Q: The target is bacterial ribosome-binding factor A: MAAKKSSTPNRGFKVADQIQRDLTELIRELKDPRIGMVTLQAVEVTPDYAHAKVFFSVLVGDADATQDALNQAAGFLRNGLFKRLHIHTVPTLHFMFDRTTERASDMNALIARAVASRSKDDDEA

The starting nanobody, numbered sequentially like the target, is: QVQLQESGGGLVQPGGSLRLSCAASGSSFSDYELGWYRQPPGKQREWVATISPGGEPFYADSVKGRFAISRDNAKNTVYLQMNDLKPEDTAVYYCNAYTRYGGSWGQGTQVTVSS

A: All structures and rankings here come from computer predictions, not measurements.

Q: How does the nanobody fare with S52->L + N96->S + Y98->N?

A: It ranks lower than the start, with no reliable placement on the target. In CDR3, Y98 hydrogen-bonds to target D32 and rests against Q72, A73 and F76, while S52 and N96 only graze target N79 and Q72. Losing the ring may matter most, but no substitution is isolated.

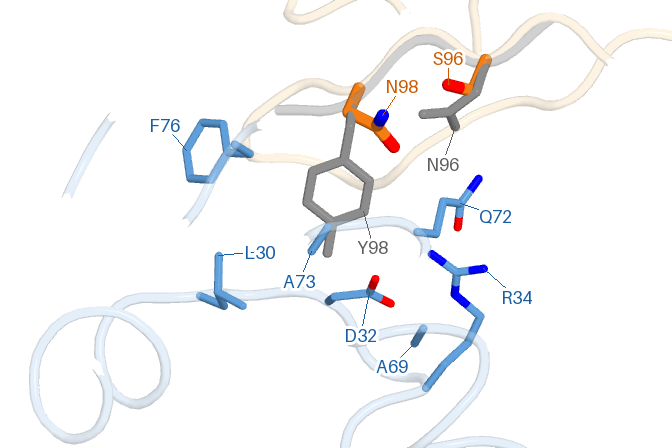
Binder Y98->N and N96->S near target D32, Q72, A73 and F76, with old side chains gray, new ones orange and target residues blue. Only one of the repeated predictions is pictured each time, with dashes for its possible hydrogen bonds; a bond that most other predictions lack is treated as absent in the text.

Q: What about T50->G + E56->D + T99->N?

A: This design ranks far higher and becomes the running best. In CDR2, T50 gives up packing on target G75 and E56 its faint contact with F82, while position 99 still brushes F76. Binder F58 leaves target R78, framework Y37 gains a hydrogen bond to the target's A74 backbone, and framework Q44 reaches target H94. Glycine may let the helix settle closer, though the credit belongs to the set.

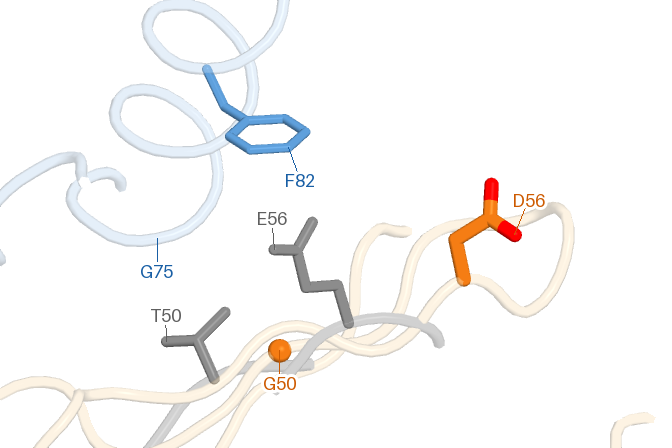
Binder T50->G and E56->D beside target G75 and F82.

Q: With those carried forward, what does N96->R + Y101->N do?

A: It ranks far lower, without a dependable pose. In the running best, N96 hydrogen-bonds to the target's Q72 backbone and Y101 lies against target K31. Arginine may be too long for the first job, and asparagine too small for the second.

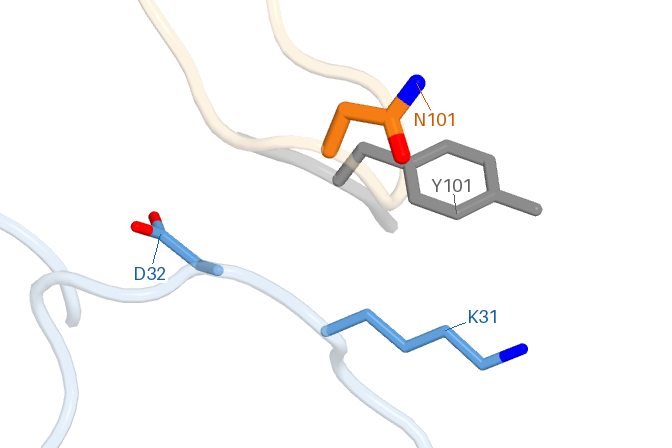
Binder Y101->N with target K31 and D32.

Q: And Y98->L + Y101->E + G103->Y?

A: The ranking falls far, and the placement is uncertain. Leucine cannot make Y98's hydrogen bond to target D32, glutamate removes the ring at target K31 and adds negative charge near D32, and tyrosine brings bulk where G103 skims target D32, R34 and Q72. Any could contribute.

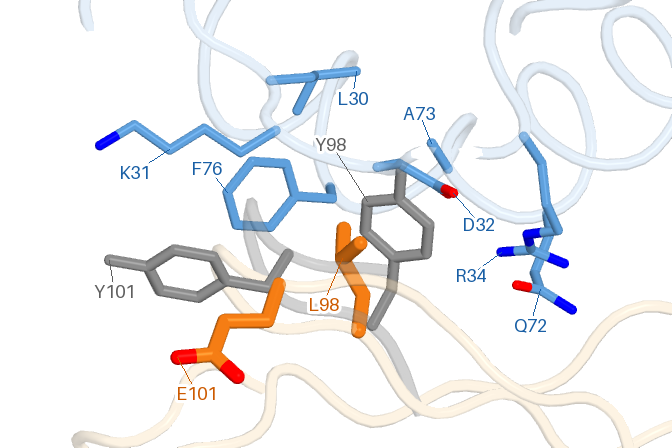
Binder Y98->L and Y101->E near target K31, D32 and F76.

Q: How does Y59->N + R100->T + G103->P compare?

A: It ranks lower, and the pose moves. R100 packs against target L30 and forms backbone hydrogen bonds with K31 and D32; threonine merely leans on K31. Positions 59 and 103 lose their light contacts. Binder P53 reaches target N79 and F58 returns to R78, but E33 trades N79 for G75 and Y37 loses its bond to A74. Proline's rigidity may reshape CDR3.

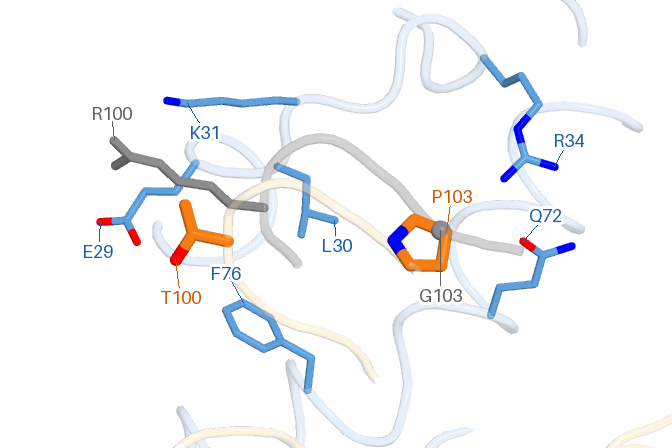
Binder R100->T and G103->P near target L30, K31 and R34.

Q: What comes of F58->Y + Y98->R + S104->Y?

A: A far lower rank, with no settled pose. F58 gains a hydroxyl where it packs against target N79 and F82, and arginine replaces the ring beside target A73 and F76. S104 bonds to target Q72 through its backbone, which tyrosine could also do, though its bulk may interfere.

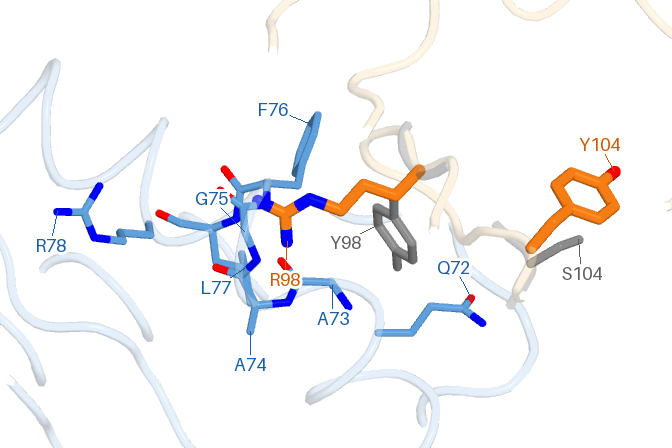
Binder Y98->R and S104->Y near target Q72, A73 and F76.

Q: And F58->L alone?

A: It ranks about level, so the running best stays. Leucine keeps the contact with target F82 but drops N79. Binder Y37 loses hydrogen bonds to the target's Q72 and A74 backbone, and Q44 leaves H94. An aromatic ring seems unnecessary at 58.

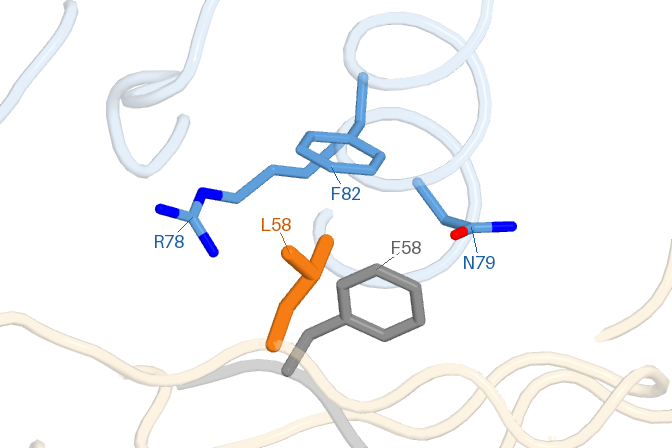
Binder F58->L with target R78, N79 and F82.

Q: What happens with Y98->H + G103->R + S104->I?

A: The design ranks far lower and cannot be placed reliably. Histidine is shorter and more polar than the tyrosine spanning target D32 and F76. Larger side chains at 103 and 104 might also crowd target Q72, and arginine could repel target R34.

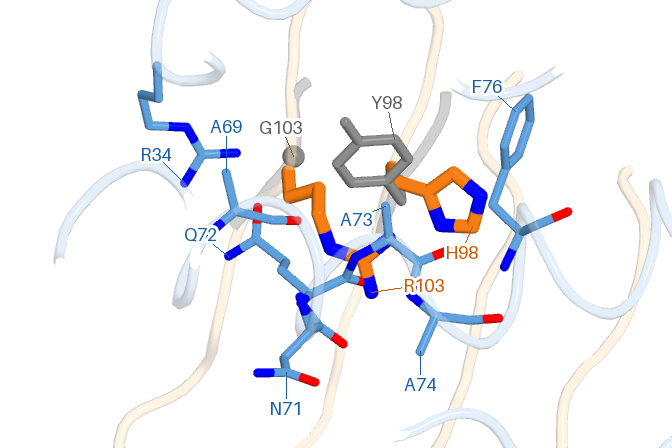
Binder Y98->H and G103->R near target R34, Q72 and F76.

Q: How about Y98->R + G103->T?

A: This pair ranks far lower, with its pose in doubt. Arginine could in principle pair with target D32, but its charge may suit the nonpolar A73 and F76 poorly. Threonine also restricts the backbone where glycine leaves it flexible.

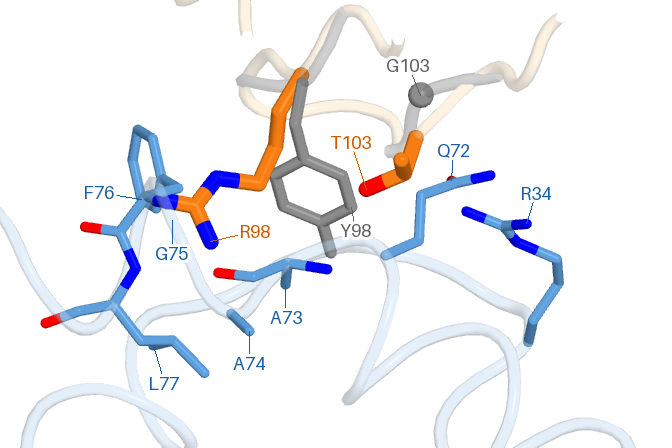
Binder Y98->R and G103->T near target R34, A73 and F76.

Q: And Y59->D + Y98->R + G102->E?

A: It ranks far lower, with no trustworthy arrangement. Y59 only grazes target R78, and G102 target D32 and R34. The new acids might complement those arginines, but any benefit fails to show in a design that also puts arginine at 98.

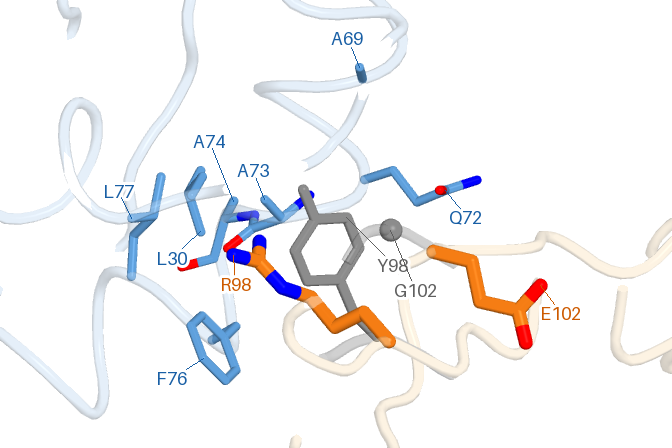
Binder Y98->R and G102->E near target L30, A73 and F76.

Q: What does E33->Q do by itself?

A: It ranks far lower, and the predicted placement becomes unreliable. E33, in CDR1, packs against target F76 and N79 and hydrogen-bonds to N79. Glutamine has nearly the same shape and can also hydrogen-bond, so the contacts do not explain the drop.

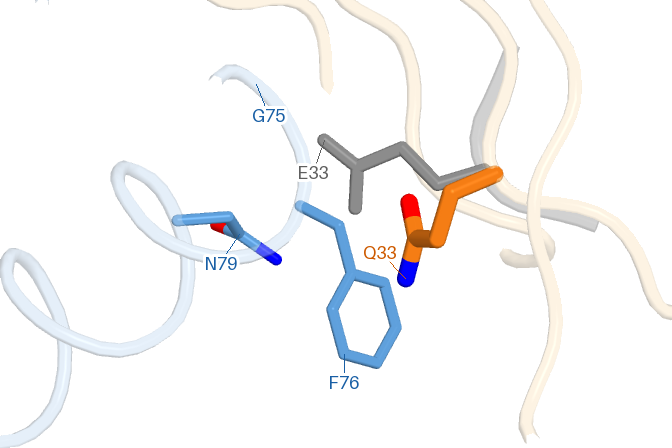
Binder E33->Q with target G75, F76 and N79.

Q: Where does Y98->G + N99->D + G103->S land?

A: It ranks far below the running best, lacking a clear pose. Glycine leaves no side chain to meet target A73 and F76 and may loosen CDR3. Aspartate adds charge near F76, and serine adds a side chain near target Q72; their effects cannot be separated.

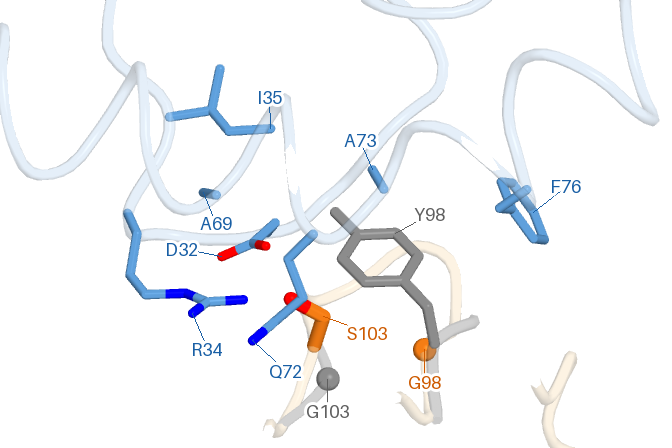
Binder Y98->G and G103->S near target D32, Q72, A73 and F76.

Q: What about Y59->R + N96->D + S104->A?

A: The rank is far lower and the pose unresolved. Aspartate lacks the amide hydrogens N96 probably offers to the target's Q72 backbone, and arginine at 59 brings like charge toward target R78. Alanine could in principle keep S104's backbone bond to Q72.

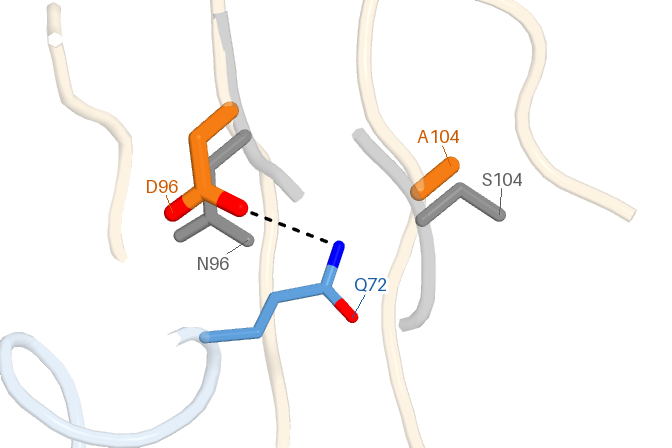
Binder S104->A and N96->D with target Q72.

Q: And Y98->R + R100->P + G102->M?

A: This one ranks far lower, with no convincing placement. Proline has no backbone amide hydrogen, so it may disrupt R100's pairing with target K31 and D32. Arginine again displaces the ring at 98, and methionine adds bulk near target D32 and R34.

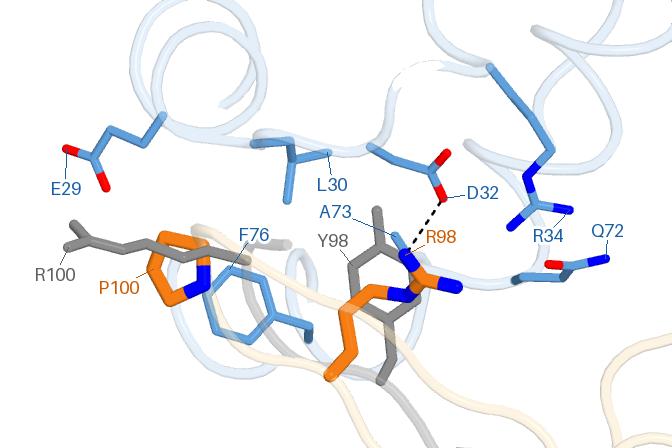
Binder Y98->R and R100->P near target L30, D32 and F76.

Q: How does Y101->R + G103->S fare?

A: It ranks far lower and finds no dependable position. Y101's ring lies along target K31, where arginine could bring charge repulsion. Serine may also cost flexibility at 103, so neither substitution takes the blame alone.

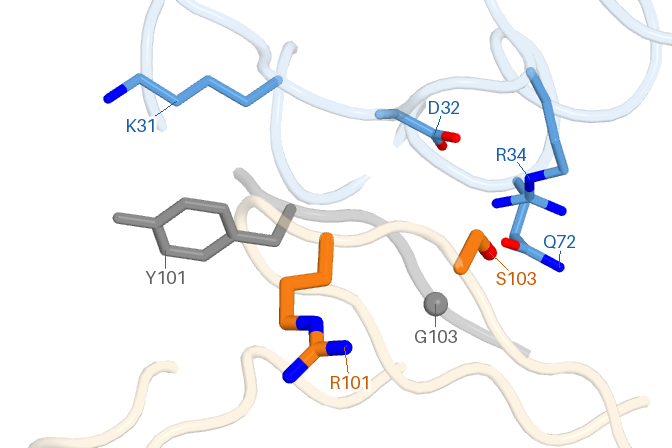
Binder G103->S and Y101->R near target K31, D32 and R34.

Q: What about E33->N?

A: Asparagine ranks far lower, leaving the pose uncertain. It is shorter than glutamate and may reach target F76 and N79 poorly, although length cannot account for the similar result with glutamine.

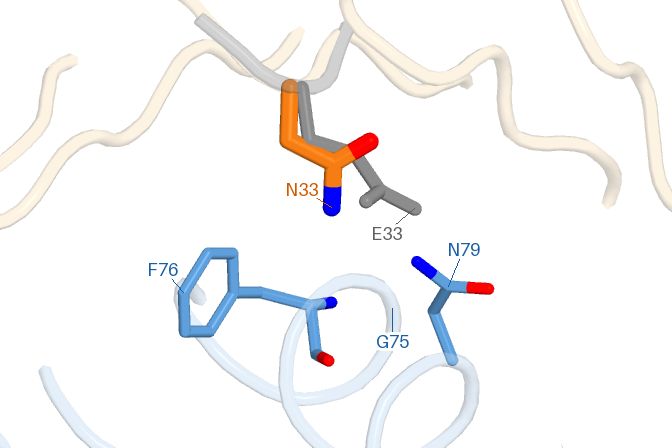
Binder E33->N with target G75, F76 and N79.

Q: And E33->V?

A: Valine ranks higher, giving a new running best. It still packs against target F76 and N79, without the hydrogen bond to N79, while binder Y37 loses its bonds to the target's Q72, A74 and G75 backbone. Neither the charge nor the hydrogen bond at 33 is therefore required. A compact nonpolar group may suit F76, though why glutamate outranks both amides remains unclear.

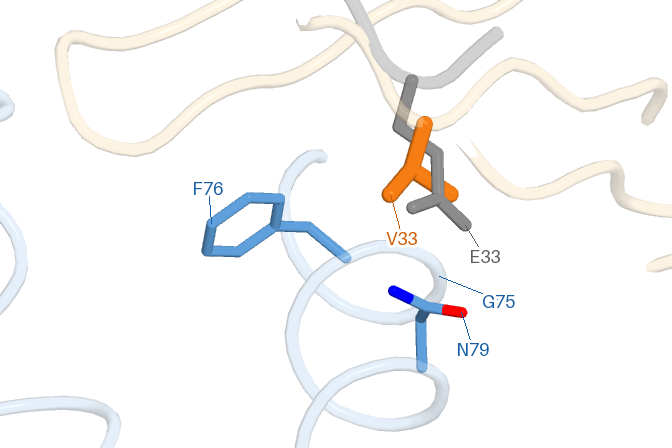
Binder E33->V with target G75, F76 and N79.

Q: With V33 kept, what does F58->L + N96->S + R100->S do?

A: It ranks far lower, without a reliable pose. Leucine at 58, facing target F82, is neutral in the earlier design, so the serines are likelier causes. One may fall short of the target's Q72 backbone, and the other may weaken support for R100's backbone pairing with target K31.

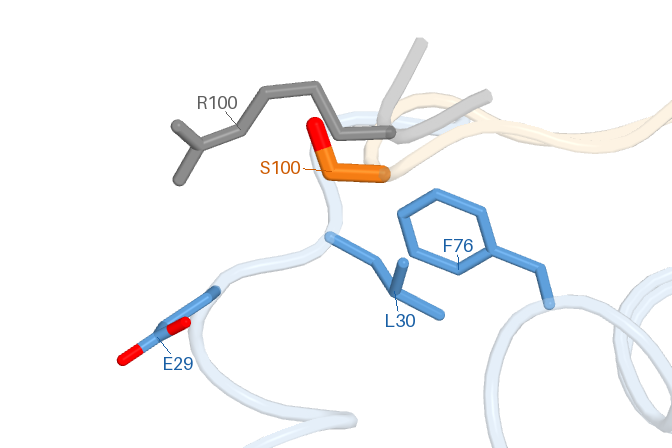
Binder R100->S near target E29, L30 and F76.

Q: And F58->L + Y98->A?

A: The pair ranks higher and becomes the running best. Leucine retains target F82, and alanine keeps A73 and F76 while giving up Q72 and the hydrogen bond to D32. Binder S104 loses its bond to target Q72, but V33 gains packing on target G75, Y37 on T92 and Q44 on H51. The smaller side chain may let the surfaces settle together, though alanine is never tried alone. Tyrosine is thus dispensable here, and the earlier losses involving 98 may owe much to the particular replacements, their companions or the presence of E33.

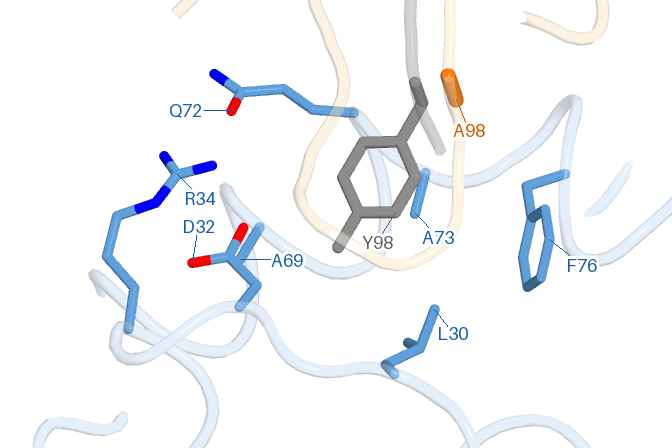
Binder Y98->A near target D32, Q72, A73 and F76.

Q: Which design is best overall?

A: That last one, carrying E33->V + T50->G + E56->D + F58->L + Y98->A + T99->N. It ranks far higher than the start, with a confidently predicted interface: QVQLQESGGGLVQPGGSLRLSCAASGSSFSDYVLGWYRQPPGKQREWVAGISPGGDPLYADSVKGRFAISRDNAKNTVYLQMNDLKPEDTAVYYCNAANRYGGSWGQGTQVTVSS

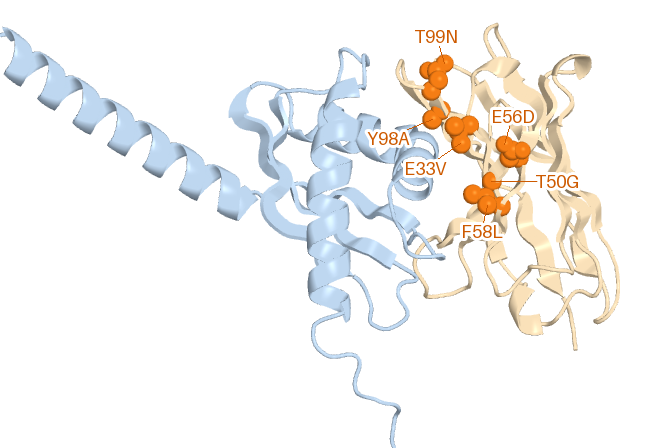
The whole final complex, with the target pale blue, the binder pale orange and side chains that differ from the start as orange spheres.

Q: What does this target want from a binder?

A: The predictions favor compact nonpolar side chains against the target's helical surface: V33 on G75, F76 and N79, A98 on A73 and F76, and leucine or phenylalanine at 58 on F82. G50, D56 and N99 are favored as a set.

Binder N96 supplies hydrogen bonds to the target's Q72 and G75 backbone, R100 pairs backbone to backbone with target K31, and Y101's ring packs against that lysine. In the framework, Y37 and W47 cover target T92, with W47 also meeting R78; Q44 lies against H51 and H94; and W105 meets N71 and Q72.

The predictions disfavor glutamine or asparagine at binder position 33. Every design with arginine at 98, or with a change at 96 or 100 through 104, also ranks lower, though always with other substitutions present, so those are weaker grounds for avoidance.